A methionine sits midway along a strand of our target, with its backbone neighbours free to pair with a partner and its greasy side chain open to contact. The target is a putative iron-only hydrogenase system regulator from Bacillota, possibly just one domain of it, and the binder is a 93-residue miniprotein.

Here is the target: MENKIAILSIVVNQKTAENIDQLNSLLHDYQDMIVGRMGIPYRERKVSLIAVIVDGLEDDINSLSGKLGMVPNVTVKTSYANTKDDR

And here is the starting binder: SDDPESPVARIARAMLEAFAEVARELGASADLERDGRSYWLDVDSDDPELAMRLLSVFSGAVADGIYVREESDSPEAAREEYRRIFRERLRRS

The predicted pose of the binder on its target:
């Protein structure tokens, strides 16, 4: 099985201690495939904007994405990266 | 600290370093930390329009341009290419 590279674009629409804790717990559970992340708070609307770069099996990436999407007020979009031949 | 990491992890670090520099040039704060084998970049700005532009540019550029030239180029070359990409997208945003 070959690893895939993807970015998960995560929006936390209404930040609470609970949904942030759930989000962070999920990211911790999958930390072995996370190679980078960037976060920007948008404080005016209590929104967190998060991008997570992953390198892992497609099944694991999809599993993380699905679990993140189950967290209340969290939306996730998974974009698989182009290979260097497809750029 | 010497992670015999994949080329993907090296690319991710170069992207985040480049983005941090560009964000700082625009007046945002940017703190890049290593956490085990991954890198976390925290970007913050008191200007909500800048914050949204930065996220949009990062997400779009990463999805489109995660590829960089091969390892024969230095890590500095990869960071320079990402800086160019981010600056161009910010100018257009």
């Amino acid at each position: 099985m070959e690893n895939k590279i993807a970015i998960l674009s995560i929006v936390v629409n209404q930040k609470t201690a609970e949904n942030i804790d759930q989000l962070n717990s999920l990211l911790h559970d999958y930390q072995d495939m996370i190679v980078g992340r960037m976060g920007i708070p948008y404080r005016e609307r209590k929104v967190s904007l998060i991008a997570v770069i992953v390198d892992g099996l497609e099944d694991d990436i999809n599993s993380l994405s699905g679990k993140l999407g189950m967290v209340p007020n969290v939306t996730v979009k998974t974009s698989y990266a182009n290979t260097k031949d497809d750029r | 600290s010497d992670d015999p990491e994949s080329p993907v992890a090296r690319i991710a670090r170069a992207m985040l370093e480049a983005f941090a520099e560009v964000a700082r040039e625009l007046g945002a704060s940017a703190d890049l930390e290593r956490d085990g084998r991954s890198y976390w970049l925290d970007v913050d700005s008191d200007d909500p329009e800048l914050a949204m532009r930065l996220l949009s540019v990062f997400s779009g550029a990463v999805a489109d341009g995660i590829y960089v030239r091969e390892e024969s180029d230095s890590p500095e070359a990869a960071r320079e290419e990402y800086r160019r990409i981010f600056r161009e997208r910010l100018r257009r945003s």

All the structures and binding effects I describe are model predictions, not experimental findings.

That methionine is the target's Met38. The binder lays its second strand alongside it, making backbone hydrogen bonds to the target's Val35, Arg37 and Gly39. The binder's Phe19, Leu41, Val43 and Phe58 gather around the methionine, while its two helices cover the neighbouring sheet. Each mutant is built on the running best and compared with it, beginning with this design.

We begin with the binder's Val43 to Tyr and Ser59 to Leu, and the predicted binding verdict is unfavorable. Like the valine, Tyr43 touches the target's Met38 and Ile40 and hydrogen-bonds to the Gly39 backbone. Leu59, like the serine, only grazes the target's Ile7, Ser9 and Ala51. Elsewhere, the binder's Leu55 reaches target Ile40, but its Val62 loses target Ile53. The extra bulk seems to buy little, though we cannot blame either mutation alone. We keep the starting design.

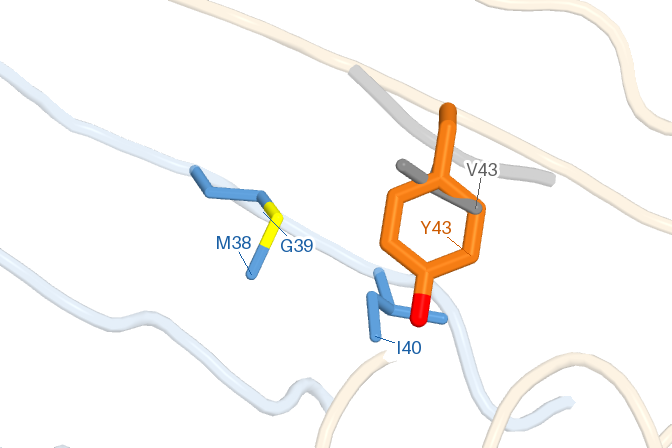
Val43 to Tyr beside the target's Met38, Gly39 and Ile40, with the old side chain in gray, the new one in orange and target residues in blue. The close-ups each come from a single predicted structure, whose polar contacts are dashed; some don't hold up in repeat predictions, and the text doesn't count them.

With the binder's Phe19 to Arg and Val62 to Ile, predicted affinity is compromised. Arg19 still reaches the target's Met38, but brings a charge where an aromatic ring lay. Ile62 keeps the target's Ile7 and gives up Ile53, while the binder's Met52 and Phe58 lose target Leu49 and Ala51 respectively. Either mutation could be loosening the hydrophobic packing, and neither is kept.

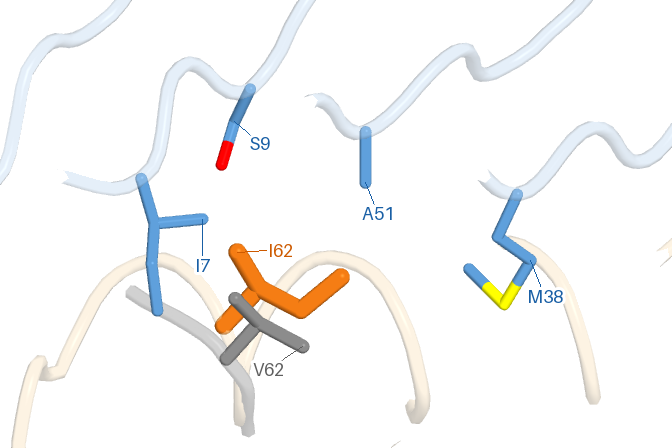
Val62 to Ile near the target's Ile7, Ser9, Met38 and Ala51, with the old binder overlaid on the new pose.

The mutant with binder Val8 to Arg and Val43 to Gly, modelled against the target, loses affinity. Arg8 forms a salt bridge with the target's Asp55, but abandons the valine's contacts with Ile5 and Val35. Gly43 keeps its backbone hydrogen bond and has no side chain to cover the target's Met38 and Ile40. The salt bridge and some new packing from the binder's second helix apparently cannot repay those losses, so we set the pair aside.

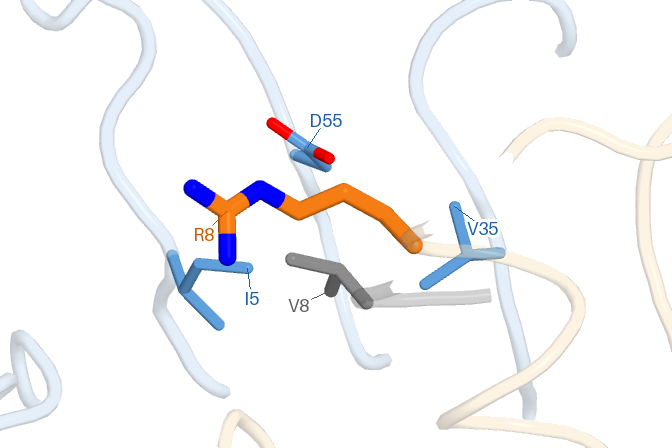
Val8 to Arg, shown with the target's Ile5, Val35 and Asp55.

Looking at the binder's Leu55 to Val and Asp64 to Glu, the predicted verdict is favorable. The leucine rested against the target's Leu49, and the valine meets both Leu49 and Ile40. Asp64 only brushed the target's Asn82, and Glu64 has no lasting partner. The wider hydrophobic contact is a plausible cause, although the mutations are not separated here. Both enter the running best.

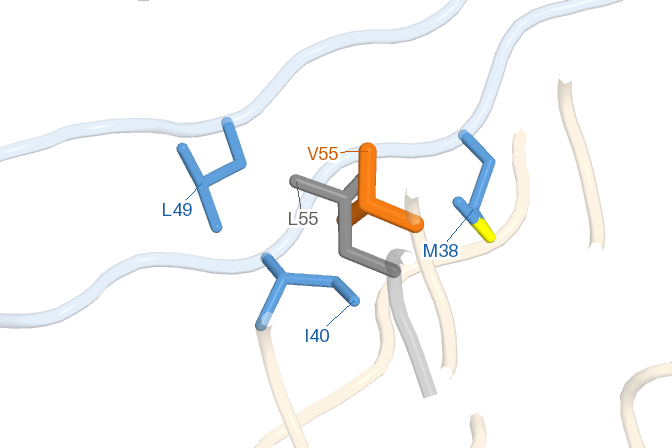
Leu55 to Val among the target's Met38, Ile40 and Leu49.

For the binder's Ser59 to Pro, predicted affinity is improved. In the running best, the serine hydrogen-bonds to the target's Ser9, and the proline trades that bond for contact with Ile7. The binder's Ala63 also settles against target Ala81, and its Asp35 forms a salt bridge with target Arg37. Proline is usually awkward within a helix, but its compact nonpolar ring may fit this spot in a way the earlier leucine, tested with another mutation, did not. We carry Pro59 forward.

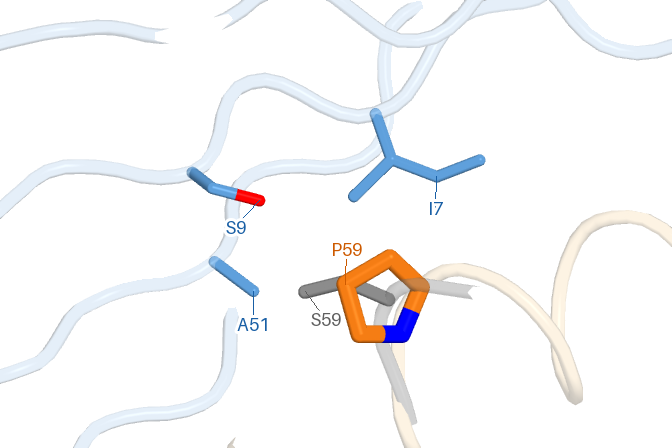
Ser59 to Pro, facing the target's Ile7, Ser9 and Ala51.

Changing the binder's Phe19 to Met and Met52 to Val gives a computed loss in affinity. Met19 maintains contact with the target's Met38. At position 52, the methionine lay against the target's Tyr42, whereas the shorter valine just skims Leu49. The salt bridge from binder Asp35 goes too. Lost reach at 52 could explain the result, as could the missing ring at 19. The running best stands.

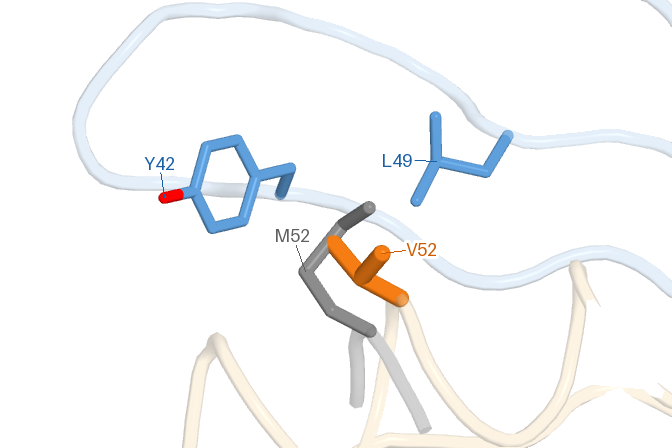
Met52 to Val, with the target's Tyr42 and Leu49.

For the binder's Tyr67 to Gly, the predicted binding verdict is neutral. The tyrosine leans on a target loop at Asn82, which the glycine hardly reaches. The binder gains a salt bridge from Asp46 to target Arg43 and loses the one from Asp35. Removing a whole ring at so little cost suggests that this contact is peripheral. With no clear gain, Tyr67 stays.

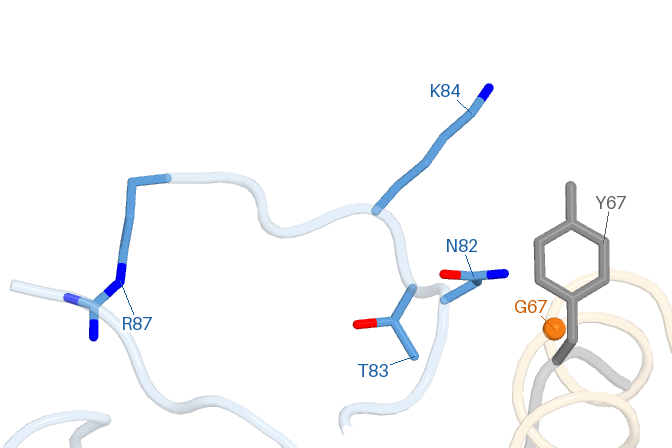
Tyr67 to Gly beside the target's Asn82, Thr83, Lys84 and Arg87.

With the binder's Asp3 to Pro, predicted affinity is essentially unaltered. This position lies in a loop near the start of the chain, and neither residue makes a stable contact with the target, which fits the outcome. We keep the aspartate.

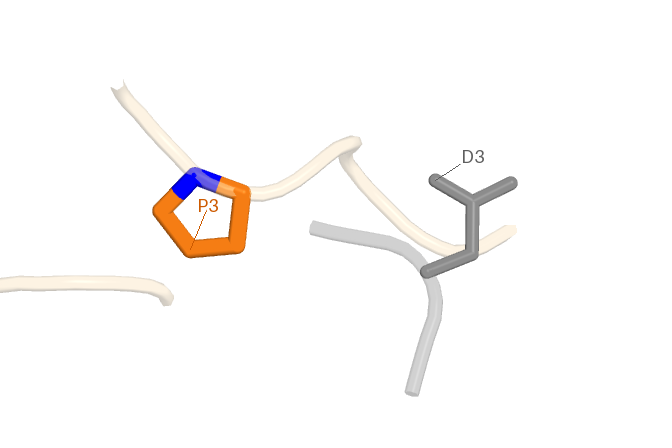
Asp3 to Pro, with the old binder overlaid on the new pose and no target residue near enough to draw.

The binder's Arg37 to Leu, modelled against the target, brings a loss in affinity. From the loop before the binder's second strand, the arginine forms a salt bridge with the target's Asp32. Leucine cannot pair with that charge and finds no other partner. This is a single mutation, so the lost bridge is the likely cause. Arg37 remains.

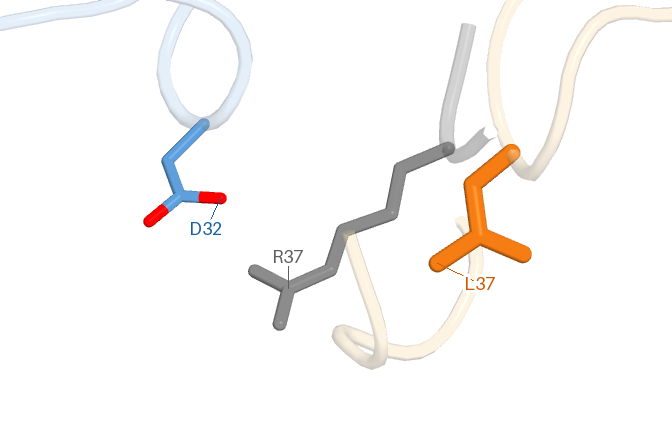
Arg37 to Leu, opposite the target's Asp32.

Looking at the binder's Pro48 to Ala, the predicted verdict is neutral. Both residues sit against the target's Tyr42, so a methyl group seems enough for this contact. The binder's Asp35 bridge disappears again without an evident penalty, suggesting that it matters little. The running best keeps its proline.

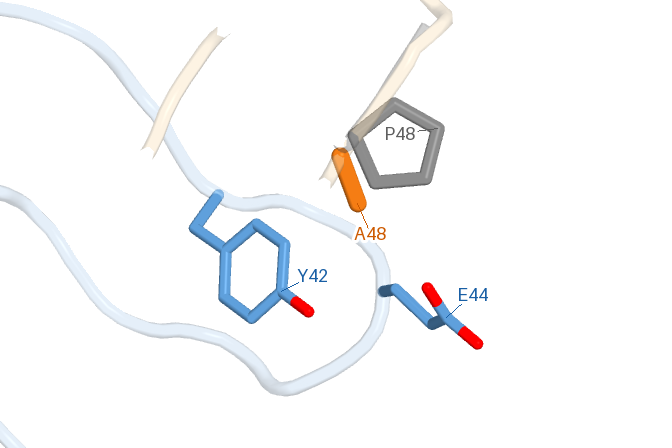
Pro48 to Ala next to the target's Tyr42 and Glu44.

For the binder's Tyr67 to Trp, predicted affinity is about the same. The tryptophan preserves the contact with the target's Asn82, adds a hydrogen bond to its backbone, and extends to Lys84. Those additions bring no clear benefit. Since glycine is tolerated too, I infer that this edge of the site contributes little, and we stay with tyrosine.

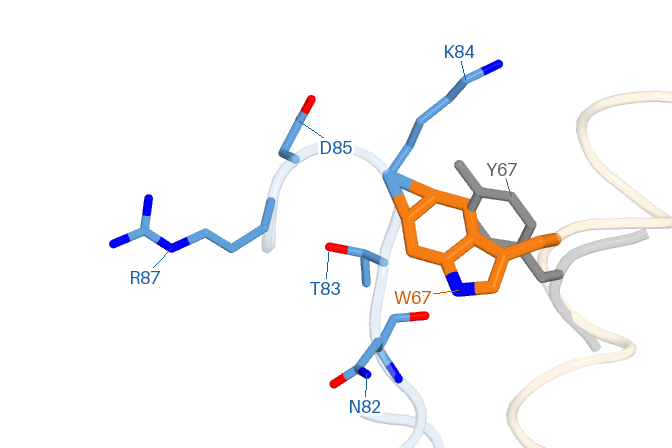
Tyr67 to Trp along the target's Asn82, Thr83, Lys84, Asp85 and Arg87.

The mutant with binder Pro48 to Val shows a computed loss in affinity. Valine makes only glancing contact with the target's Tyr42, where proline and alanine both sit snugly. Its branched side chain may fit poorly at this end of the second helix. We leave Pro48 in place.

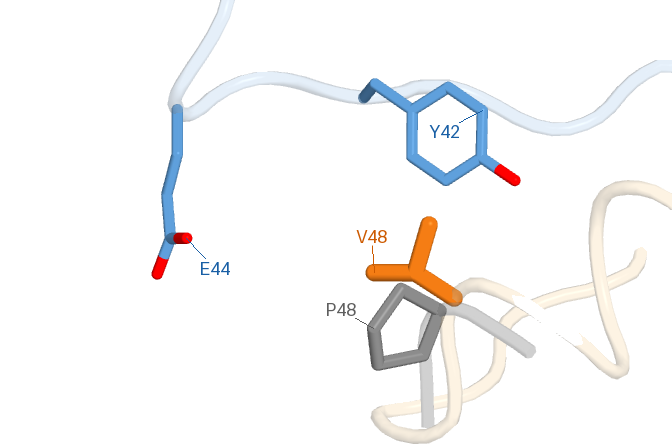
Pro48 to Val, with the target's Tyr42 and Glu44.

For the binder's Val55 to Phe and Ala63 to Phe, the predicted binding verdict is favorable. Phe55 gives up the target's Ile40, keeps Leu49, and spreads across Ser9, Val11 and Ile50. Phe63 extends the alanine's contact with target Ala81 to Ala6, Ile7, Ser79 and Tyr80. Both rings cover more of the target, and this mutant alone cannot tell us which helps. It becomes the running best.

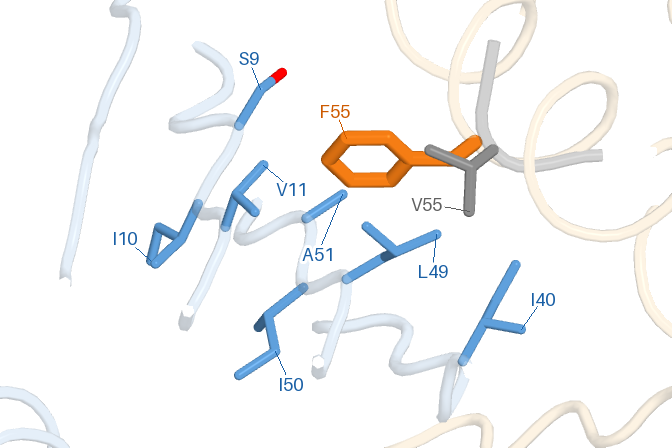
Val55 to Phe amid the target's Ser9, Val11, Ile40, Leu49 and Ile50.

With the binder's Leu41 to Ser, predicted affinity is compromised. The backbone hydrogen bonds to the target's Arg37 and Gly39 survive, and serine still touches Met38. However, the binder's Val43 loses that methionine, even as its Leu16 picks up target Gly36. A small polar side chain probably shelters Met38 less well than leucine, so strand pairing alone seems insufficient. We keep Leu41.

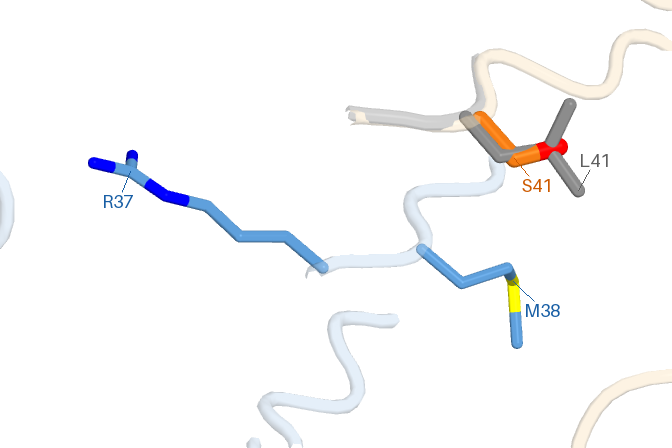
Leu41 to Ser, across from the target's Arg37 and Met38.

Changing the binder's Asp44 to Glu and Phe58 to Ala produces a modelled loss in affinity. Glu44 preserves the salt bridge with the target's Arg43 and adds contact with Pro41. Ala58 holds on to the target's Met38 but cannot reach Ala51 or Ile53. Although binder Tyr39 gains a backbone bond to target Val35, the binder's Val43 loses Met38 and Ile40, and its Pro59 loses Ile7. I suspect the hole left by the ring, though the pair is not separated. Neither mutation is kept.

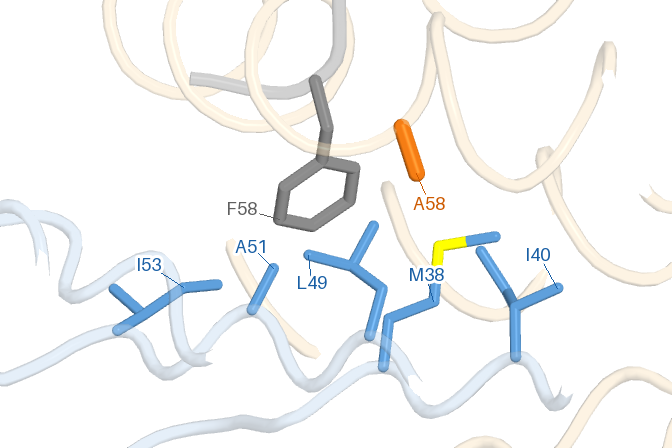
Phe58 to Ala, surrounded by the target's Met38, Ile40, Leu49, Ala51 and Ile53.

Looking at the binder's Phe63 to Ala, the predicted verdict is favorable. The alanine sheds the ring's contacts with the target's Ala6, Ile7, Ser79 and Tyr80, retaining only Ala81. In return, the binder's Phe58 regains target Ile7 and its Ile66 meets target Ala81. Perhaps the bulky ring was propping the helix away from the sheet. This reversion also isolates Phe55 as the helpful half of the earlier pair, and we keep Ala63.

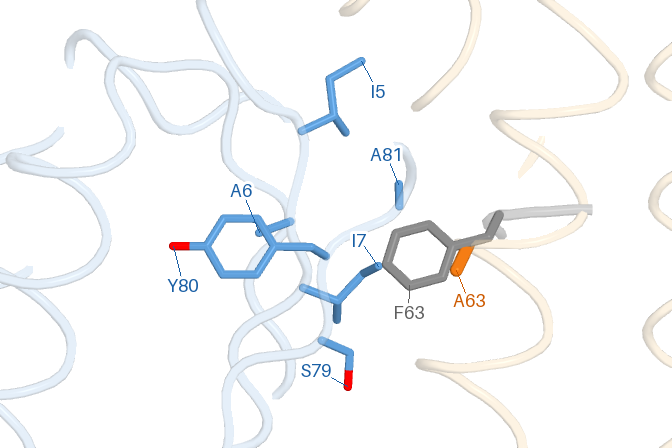
Phe63 to Ala beside the target's Ala6, Ile7, Ser79, Tyr80 and Ala81.

That mutant is the overall best. It differs from the start by Leu55 to Phe, Ser59 to Pro and Asp64 to Glu, and it is predicted to bind far better, with a confidently modelled interface.

Here is its sequence: SDDPESPVARIARAMLEAFAEVARELGASADLERDGRSYWLDVDSDDPELAMRLFSVFPGAVAEGIYVREESDSPEAAREEYRRIFRERLRRS

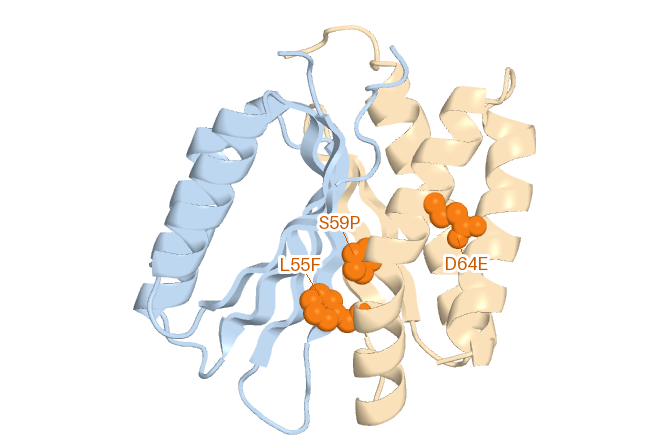
The final complex, with the target in pale blue, the binder in pale orange and the side chains that differ from the start as orange spheres.

So what does this target want? The predictions favor a binder strand paired with the target's Arg37 and Gly39, with hydrophobic side chains closing around Met38. Binder Leu41 has the most direct support there, while the case for Phe19, Val43 and Phe58 rests on their contacts and on paired mutations. Along the binder's second helix, they favor an aromatic ring at 55 reaching the target's Val11 and Leu49, a compact proline at 59 against Ile7, and a small alanine at 63 against Ala81.

At the rim, the predictions favor binder Arg37 opposite the target's Asp32, and proline or alanine at 48 against its Tyr42. Binder positions 3 and 67 appear tolerant. They argue against shrinking the hydrophobic core or making it polar, against valine at 48, and against a bulky ring at 63, however much of the target it touches.